# A minibinder against a DUF192 domain-containing protein

The binder covered a surface made mostly of β-strands, where exposed aromatic side chains and free backbone groups lay among several arginines. This surface belonged to a DUF192 domain-containing protein from unclassified Elusimicrobiota. Nothing here was measured; every structure and every effect on binding was predicted.

Target sequence: MKRLFLVCAALGAVGCRGPVSGAEEASRKAELLRVDDRAVAAVSPVAGARPKFAKTSLTLPDGAVFGVELAATPTEREYGLMFRESLPSNYGMLFVFPERRFLTFWMKNTLVDLDMIFLDEARRITVVYSRVPKSSRTAADSDLARRSGVGRYVLELPGGTAERHGLAPGQTLSFEVP

Starting binder, 65 residues: MSYKERTEKIIEKYKKEGSKLSDEQAAELANTFFDDGMSEKQVEYALKLLRENGLLEEDLDFGIY

Co-folded model of the target and the binder:
Amino acid sequence: MKRLFLVCAALGAVGCRGPVSGAEEASRKAELLRVDDRAVAAVSPVAGARPKFAKTSLTLPDGAVFGVELAATPTEREYGLMFRESLPSNYGMLFVFPERRFLTFWMKNTLVDLDMIFLDEARRITVVYSRVPKSSRTAADSDLARRSGVGRYVLELPGGTAERHGLAPGQTLSFEVP
Amino acid sequence: MSYKERTEKIIEKYKKEGSKLSDEQAAELANTFFDDGMSEKQVEYALKLLRENGLLEEDLDFGIY
Repeated sequence: MKRLFLVCAALGAVGCRGPVSGAEEASRKAELLRVDDRAVAAVSPVAGARPKFAKTSLTLPDGAVFGVELAATPTEREYGLMFRESLPSNYGMLFVFPERRFLTFWMKNTLVDLDMIFLDEARRITVVYSRVPKSSRTAADSDLARRSGVGRYVLELPGGTAERHGLAPGQTLSFEVP
Repeated sequence: MSYKERTEKIIEKYKKEGSKLSDEQAAELANTFFDDGMSEKQVEYALKLLRENGLLEEDLDFGIY
């Protein structure tokens, strides 16, 4: 009985799955978010102050977990993904608005193709724009790609991600915002 | 055709049909105007005209990001 209970106590330590699961999730989140600062430093000779973006995880409808930076203040939303020369896979930026708006997103100073996913208050996809064309540091504003939609959140992902994961209107994403 | 004339024709169409633009249709209209080289002010004005004629489902603020 006591020897079998000691084996069960070892399995009971496994029953503290929350700490182990939390450690695995934290380790996974850290891995997903680790490369963002490296891409920034290389590209911005006159960038001014890039915001320090908060980070979280986001789960797609197919269960894939993405690391995202949050653009929740006016300054953060205006800066966005400007000057990023590359983005990791399973990475993106979530733009957070205090309420629904009619939004137009543009590709100013955006050096990679992006997917833009507009979300309503229930975190449900309203429209998906795939492979919005990148610009350059010298592109005229009149030449920039623009995409409009109604939403409370906008998710920007590396171009092609939405197709790869079958993102479509009506699907719901999972994430926490402050 | 100017964006004002295009907007007026859209207003006539939807008023004649007794219908409104969905959020998706309003976004598609804005995208088309931008692709045709219209400024943010011109697109905002066109959306304002649609709203003033009761042709948008919701009365939402406009923003560029």

The binder's second helix laid Ala30 against target Phe102 and Phe34 against target Thr104 and Arg146. Its tail made backbone hydrogen bonds with target Phe102, Thr104 and Trp106, much like an added strand. This design was the first running best. Below, residues numbered above 65 are the target's, and the others are the binder's unless stated.

1. After asparagine 31 to aspartate, phenylalanine 34 to glutamine and glutamate 57 to serine, the binder was predicted to hold the target far more loosely than the running best. Asn31 had hydrogen-bonded to Tyr129 and Ser148, Phe34 had covered Thr104 and Arg146, and Glu57 had made no lasting contact. The variant could not be placed reliably, perhaps because polar and aromatic contacts were disturbed together.

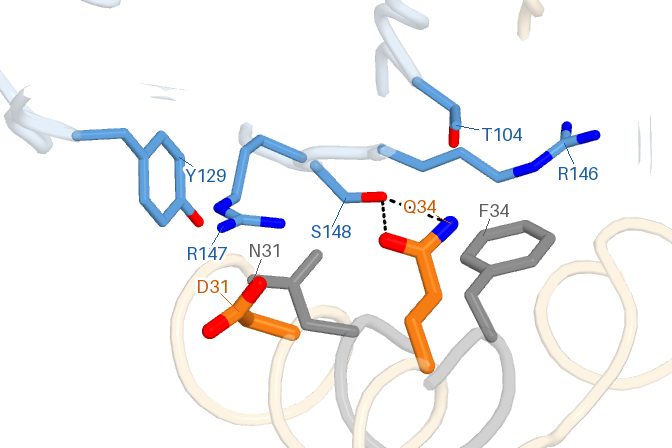
Phenylalanine 34 to glutamine and asparagine 31 to aspartate near target Thr104, Tyr129 and Ser148, with old side chains gray, new ones orange and target residues blue. Here and below, any dashes link polar atoms that lie close in one sampled model; only those that persist from model to model count as bonds in the text.

2. With alanine 26 to phenylalanine and phenylalanine 34 to leucine, the target was expected to find the binder a much looser partner. Ala26 had only grazed Phe102, and no dependable pose emerged. A ring may not have fitted there, or leucine may have replaced the flat face of Phe34 poorly.

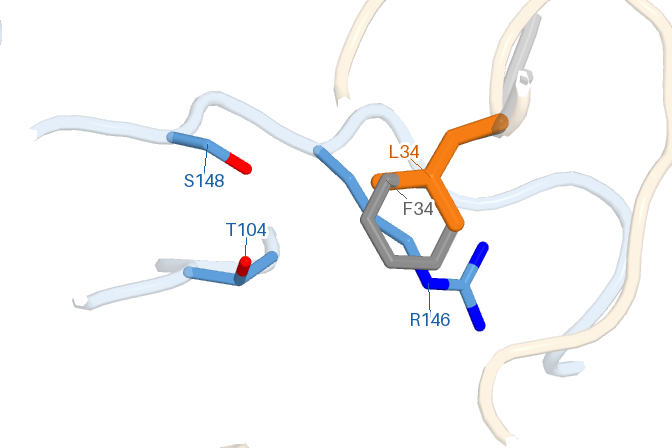
Phenylalanine 34 to leucine, overlaid on the earlier pose, near target Thr104 and Arg146.

3. Much weaker binding was computed for glutamate 24 to arginine with leucine 60 to lysine. Position 24 made no stable contact either way. Leu60 had rested on Arg101 and Val150, whereas lysine sat near Arg100, suggesting that packing had been traded for charge repulsion.

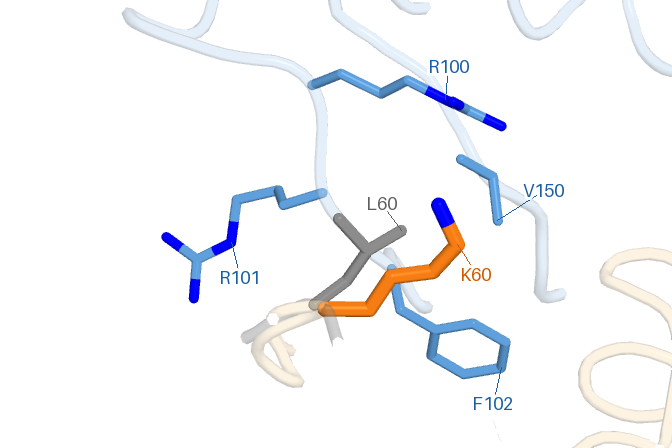
Leucine 60 to lysine near target Arg100, Arg101 and Val150.

4. The variant with alanine 26 to glycine, leucine 60 to glycine and phenylalanine 62 to valine showed a large loss of predicted affinity. Its placement was uncertain. All three substitutions trimmed side chains that had faced Phe102 or its neighbours, and the glycines may also have loosened the helix and tail.

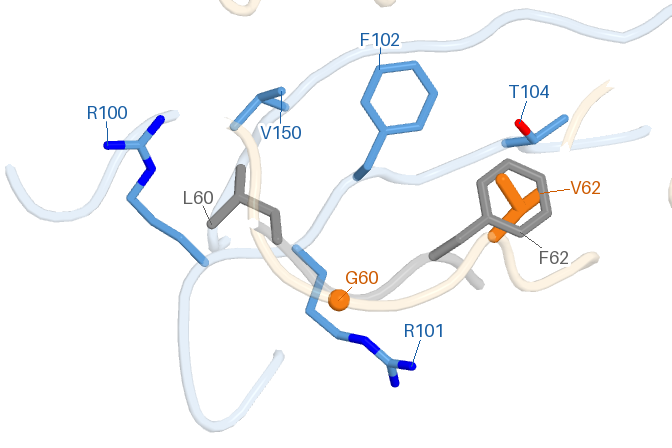
Phenylalanine 62 to valine and leucine 60 to glycine, overlaid on the earlier pose, near target Phe102 and Val150.

5. The next substitutions were alanine 26 to valine and glutamate 40 to leucine, and the predicted outcome was a steep decline. Ala26 had brushed Phe102, and Glu40 had brushed Trp106 and Arg146. Such light contacts hardly explained the loss, and the variant gave no trustworthy pose to inspect.

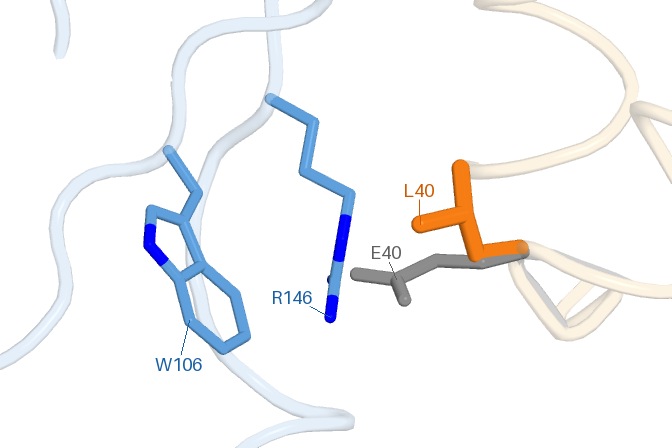
Glutamate 40 to leucine, overlaid on the earlier pose, near target Trp106 and Arg146.

6. The binder bearing alanine 30 to glutamate, glutamate 58 to valine and glycine 63 to asparagine underperformed the running best in prediction. In a different pose, residue 30 left Phe102 for Arg147 and Ser148, and residue 58 lost its salt bridge to Arg100. Residue 63 exchanged backbone pairing with Phe102 and Thr104 for a hydrogen bond to Arg101. The new contacts apparently did not compensate.

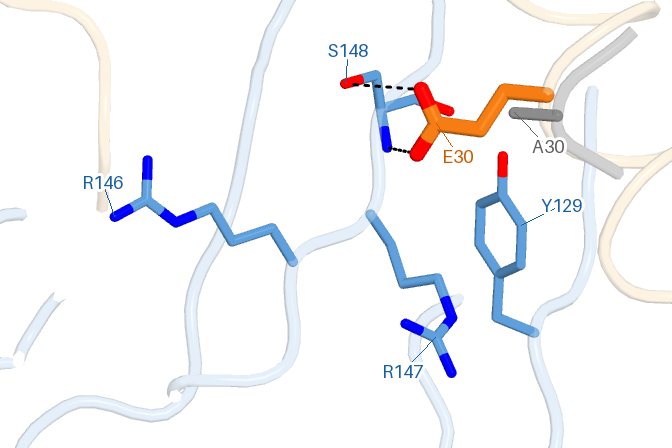
Alanine 30 to glutamate near target Arg147 and Ser148, with the old binder overlaid on the new pose.

7. After glutamate 40 to lysine, leucine 47 to methionine and leucine 60 to tyrosine, the modelled grip was looser than that of the running best. The binder shifted, with Met47 still on Phe102 and Tyr60 against Phe102 and Val150. Lys40 found no steady partner, and its charge may have been unwelcome near Arg146.

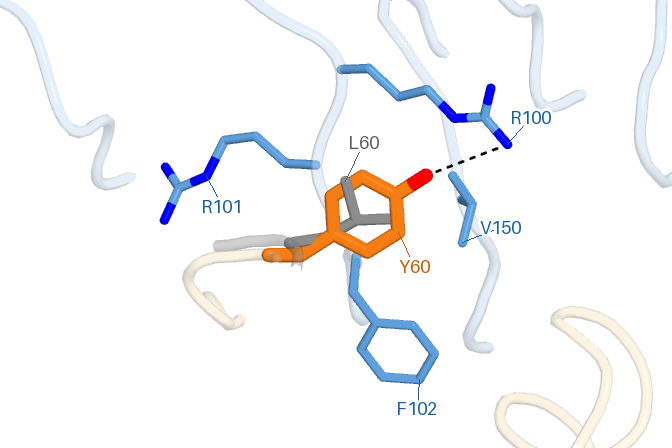
Leucine 60 to tyrosine near target Phe102 and Val150, in the new pose.

8. Alanine 27 to isoleucine, glutamate 58 to leucine and glycine 63 to serine were predicted to make the binder a looser partner. In a shifted pose, Ile27 and Leu58 both reached Phe102 and Val150, and Asp35 formed a salt bridge with Arg147. Losing the bridge from residue 58 to Arg100 and the backbone bonds of residue 63 may have outweighed these additions.

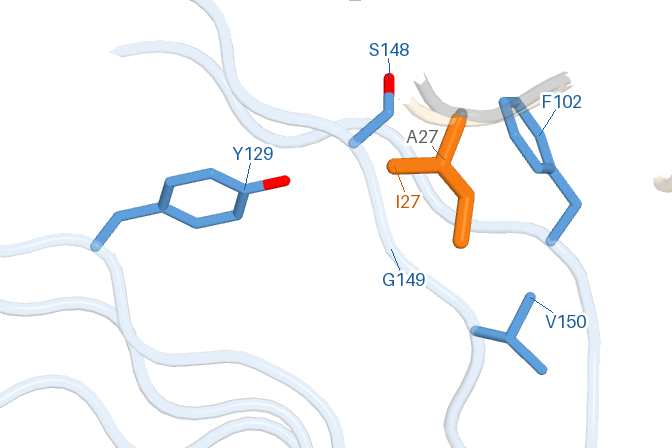
Alanine 27 to isoleucine near target Phe102, Gly149 and Val150, in the new pose.

9. For alanine 27 to glutamate, alanine 30 to histidine and phenylalanine 34 to glutamate, computed binding was far weaker. The old side chains had lain against Ser148, Phe102, Thor104 and Arg146. No reliable pose remained, plausibly because this now polar helix face was costly to bury.

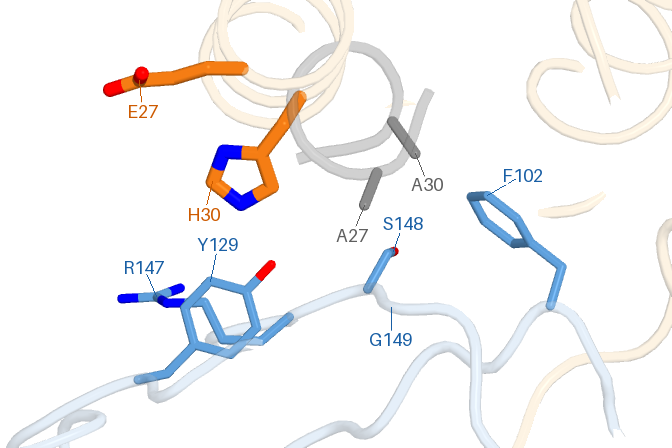
Alanine 30 to histidine and alanine 27 to glutamate, overlaid on the earlier pose, near target Phe102 and Ser148.

10. The variant combining aspartate 23 to glutamate, alanine 26 to phenylalanine and alanine 30 to tryptophan lost heavily in predicted affinity. Asp23 had formed a salt bridge with Arg100, and both alanines had faced Phe102. Two large rings probably crowded that residue, although the pose was too uncertain to confirm it.

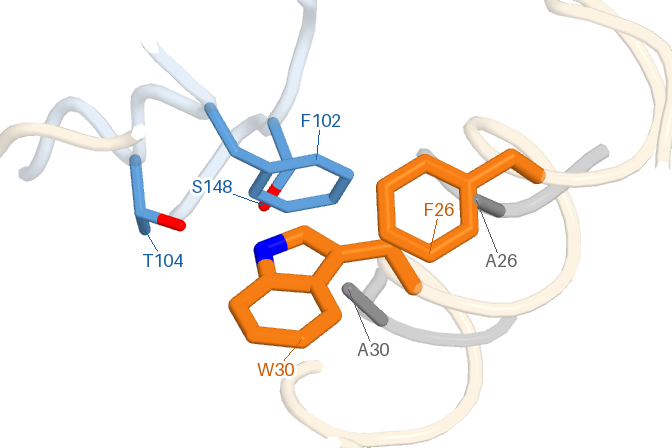
Alanine 30 to tryptophan and alanine 26 to phenylalanine, overlaid on the earlier pose, near target Phe102.

11. Changing alanine 27 to glutamate, phenylalanine 34 to glutamate and leucine 60 to alanine brought a sharp decline in predicted binding. No convincing pose was found. Acids replaced nonpolar contacts with Ser148, Thr104 and Arg146 while the side chain on Val150 shrank, so helix and tail may both have suffered.

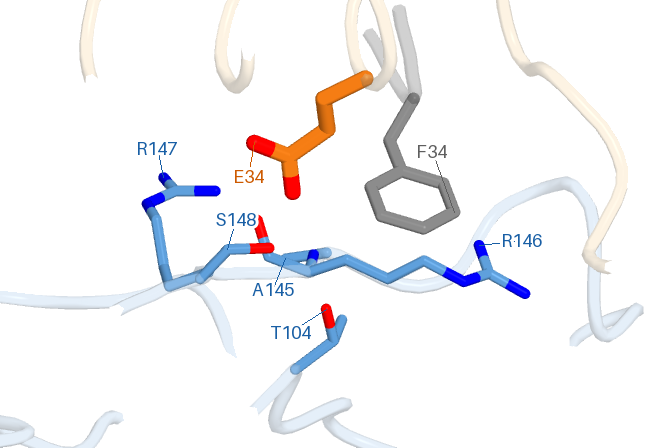
Phenylalanine 34 to glutamate, overlaid on the earlier pose, near target Thr104 and Arg146.

12. The binder bearing methionine 38 to tyrosine and glutamate 40 to aspartate was predicted to outperform the running best, and replaced it. Residue 38 made no lasting contact in either form. As the pose shifted, Asp40 formed a salt bridge with Arg146, which the longer glutamate had only grazed. That bridge was the likelier cause, though neither substitution was tried alone.

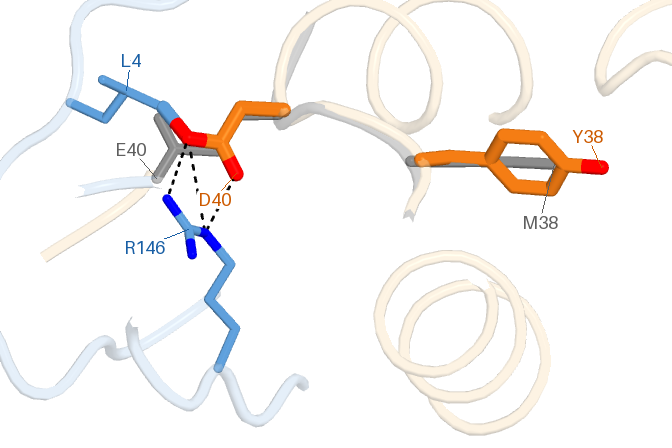
Glutamate 40 to aspartate and methionine 38 to tyrosine, in the new pose, with target Leu4 and Arg146.

13. After glutamate 8 to tyrosine, arginine 51 to glycine and leucine 60 to isoleucine, the binder was expected to hold on about as tightly as the running best, which was retained. Positions 8 and 51 stayed out of the interface. Residue 60 moved from Arg101 and Val150 to Phe102, and contacts elsewhere were both gained and lost, apparently an even trade.

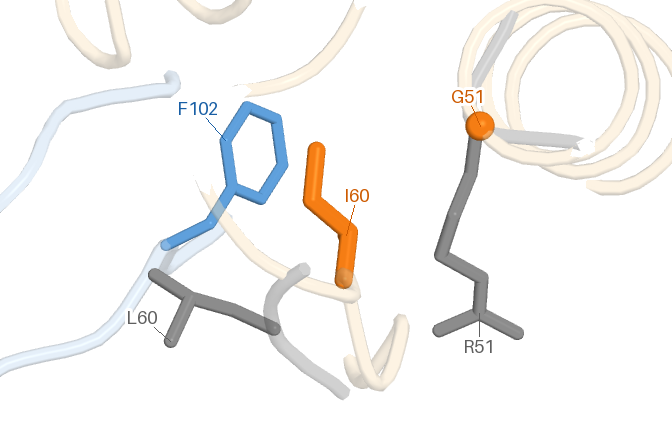
Leucine 60 to isoleucine and arginine 51 to glycine, in the new pose, with target Phe102.

14. With aspartate 23 to leucine, phenylalanine 34 to leucine and asparagine 53 to glutamate, the binder was modelled as a far looser partner. It sat differently: residue 23 moved from Val150 to Thr104, and residue 34 from Thor104's patch to Arg101, while residue 53 remained uninvolved. Removing the ring may again have unseated the helix.

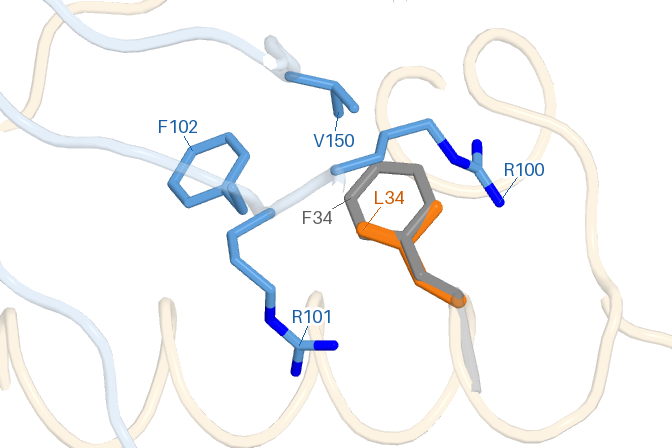
Phenylalanine 34 to leucine near target Arg101 and Phe102, in the new pose.

15. Tighter binding was computed for phenylalanine 34 to tyrosine, serine 39 to threonine and isoleucine 64 to leucine, and all three were carried forward. Tyr34 kept the ring on Thr104 and Arg146 and added a hydrogen bond to Thr104. Residue 64 stayed on Trp106 and exchanged target Leu4 for Thr104, while residue 39 had no steady partner. Better coverage of Thr104 may have helped, although the shifted pose lost the Glu58 bridge to Arg100.

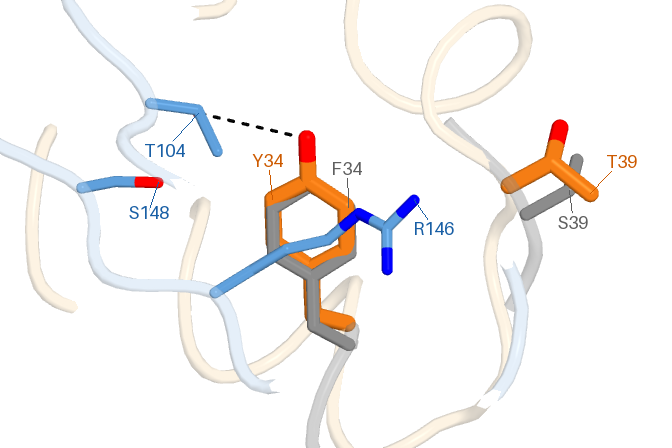
Phenylalanine 34 to tyrosine and serine 39 to threonine, with target Thr104 and Arg146.

16. The variant with alanine 27 to threonine, lysine 41 to glutamate and glutamate 58 to valine gained predicted affinity and became the running best. Thr27 settled against Gly149, and Val58 nestled among Arg100, Arg101, Phe102 and Val150, replacing a glutamate by then out of contact. Residue 41 stayed free. With the accompanying shift, Asp59 paired with the Phe102 backbone and Tyr34 lost its hydrogen bond. Val58 had made no stable contact in variant 6, so its value probably depended on context.

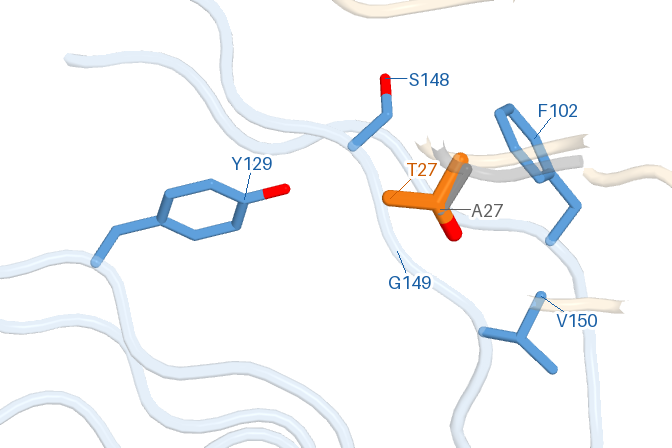
Alanine 27 to threonine near target Ser148 and Gly149, in the new pose.

The best design overall combined variants 12, 15 and 16, and was predicted to bind far better than the start.

Final binder: MSYKERTEKIIEKYKKEGSKLSDEQATELANTFYDDGYTDEQVEYALKLLRENGLLEVDLDFGLY

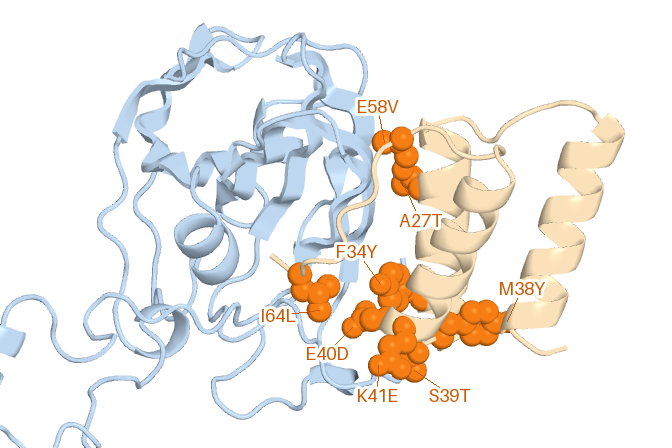
The final complex, with the target pale blue, the binder pale orange and side chains that differ from the start as orange spheres.

The predictions favored a binder that surrounded target Phe102 with nonpolar side chains: alanines at 26 and 30, and aliphatic residues at 47, 58 and 60. They also favored an aromatic ring at 34 over Thr104 and Arg146, and aspartate at 40 beside Arg146. The best design retained Asp23 against Arg100, Asn31 bonded to Tyr129 and Ser148, and a tail paired with the target strand, ending in Leu64 on Trp106 and Tyr65 on Phe97 and Phe105. Since substitutions always came in groups, the warnings are inferences: avoid bulk at 26 or 30, glutamate at 27, loss of the ring at 34, and a tiny or positively charged side chain at 60.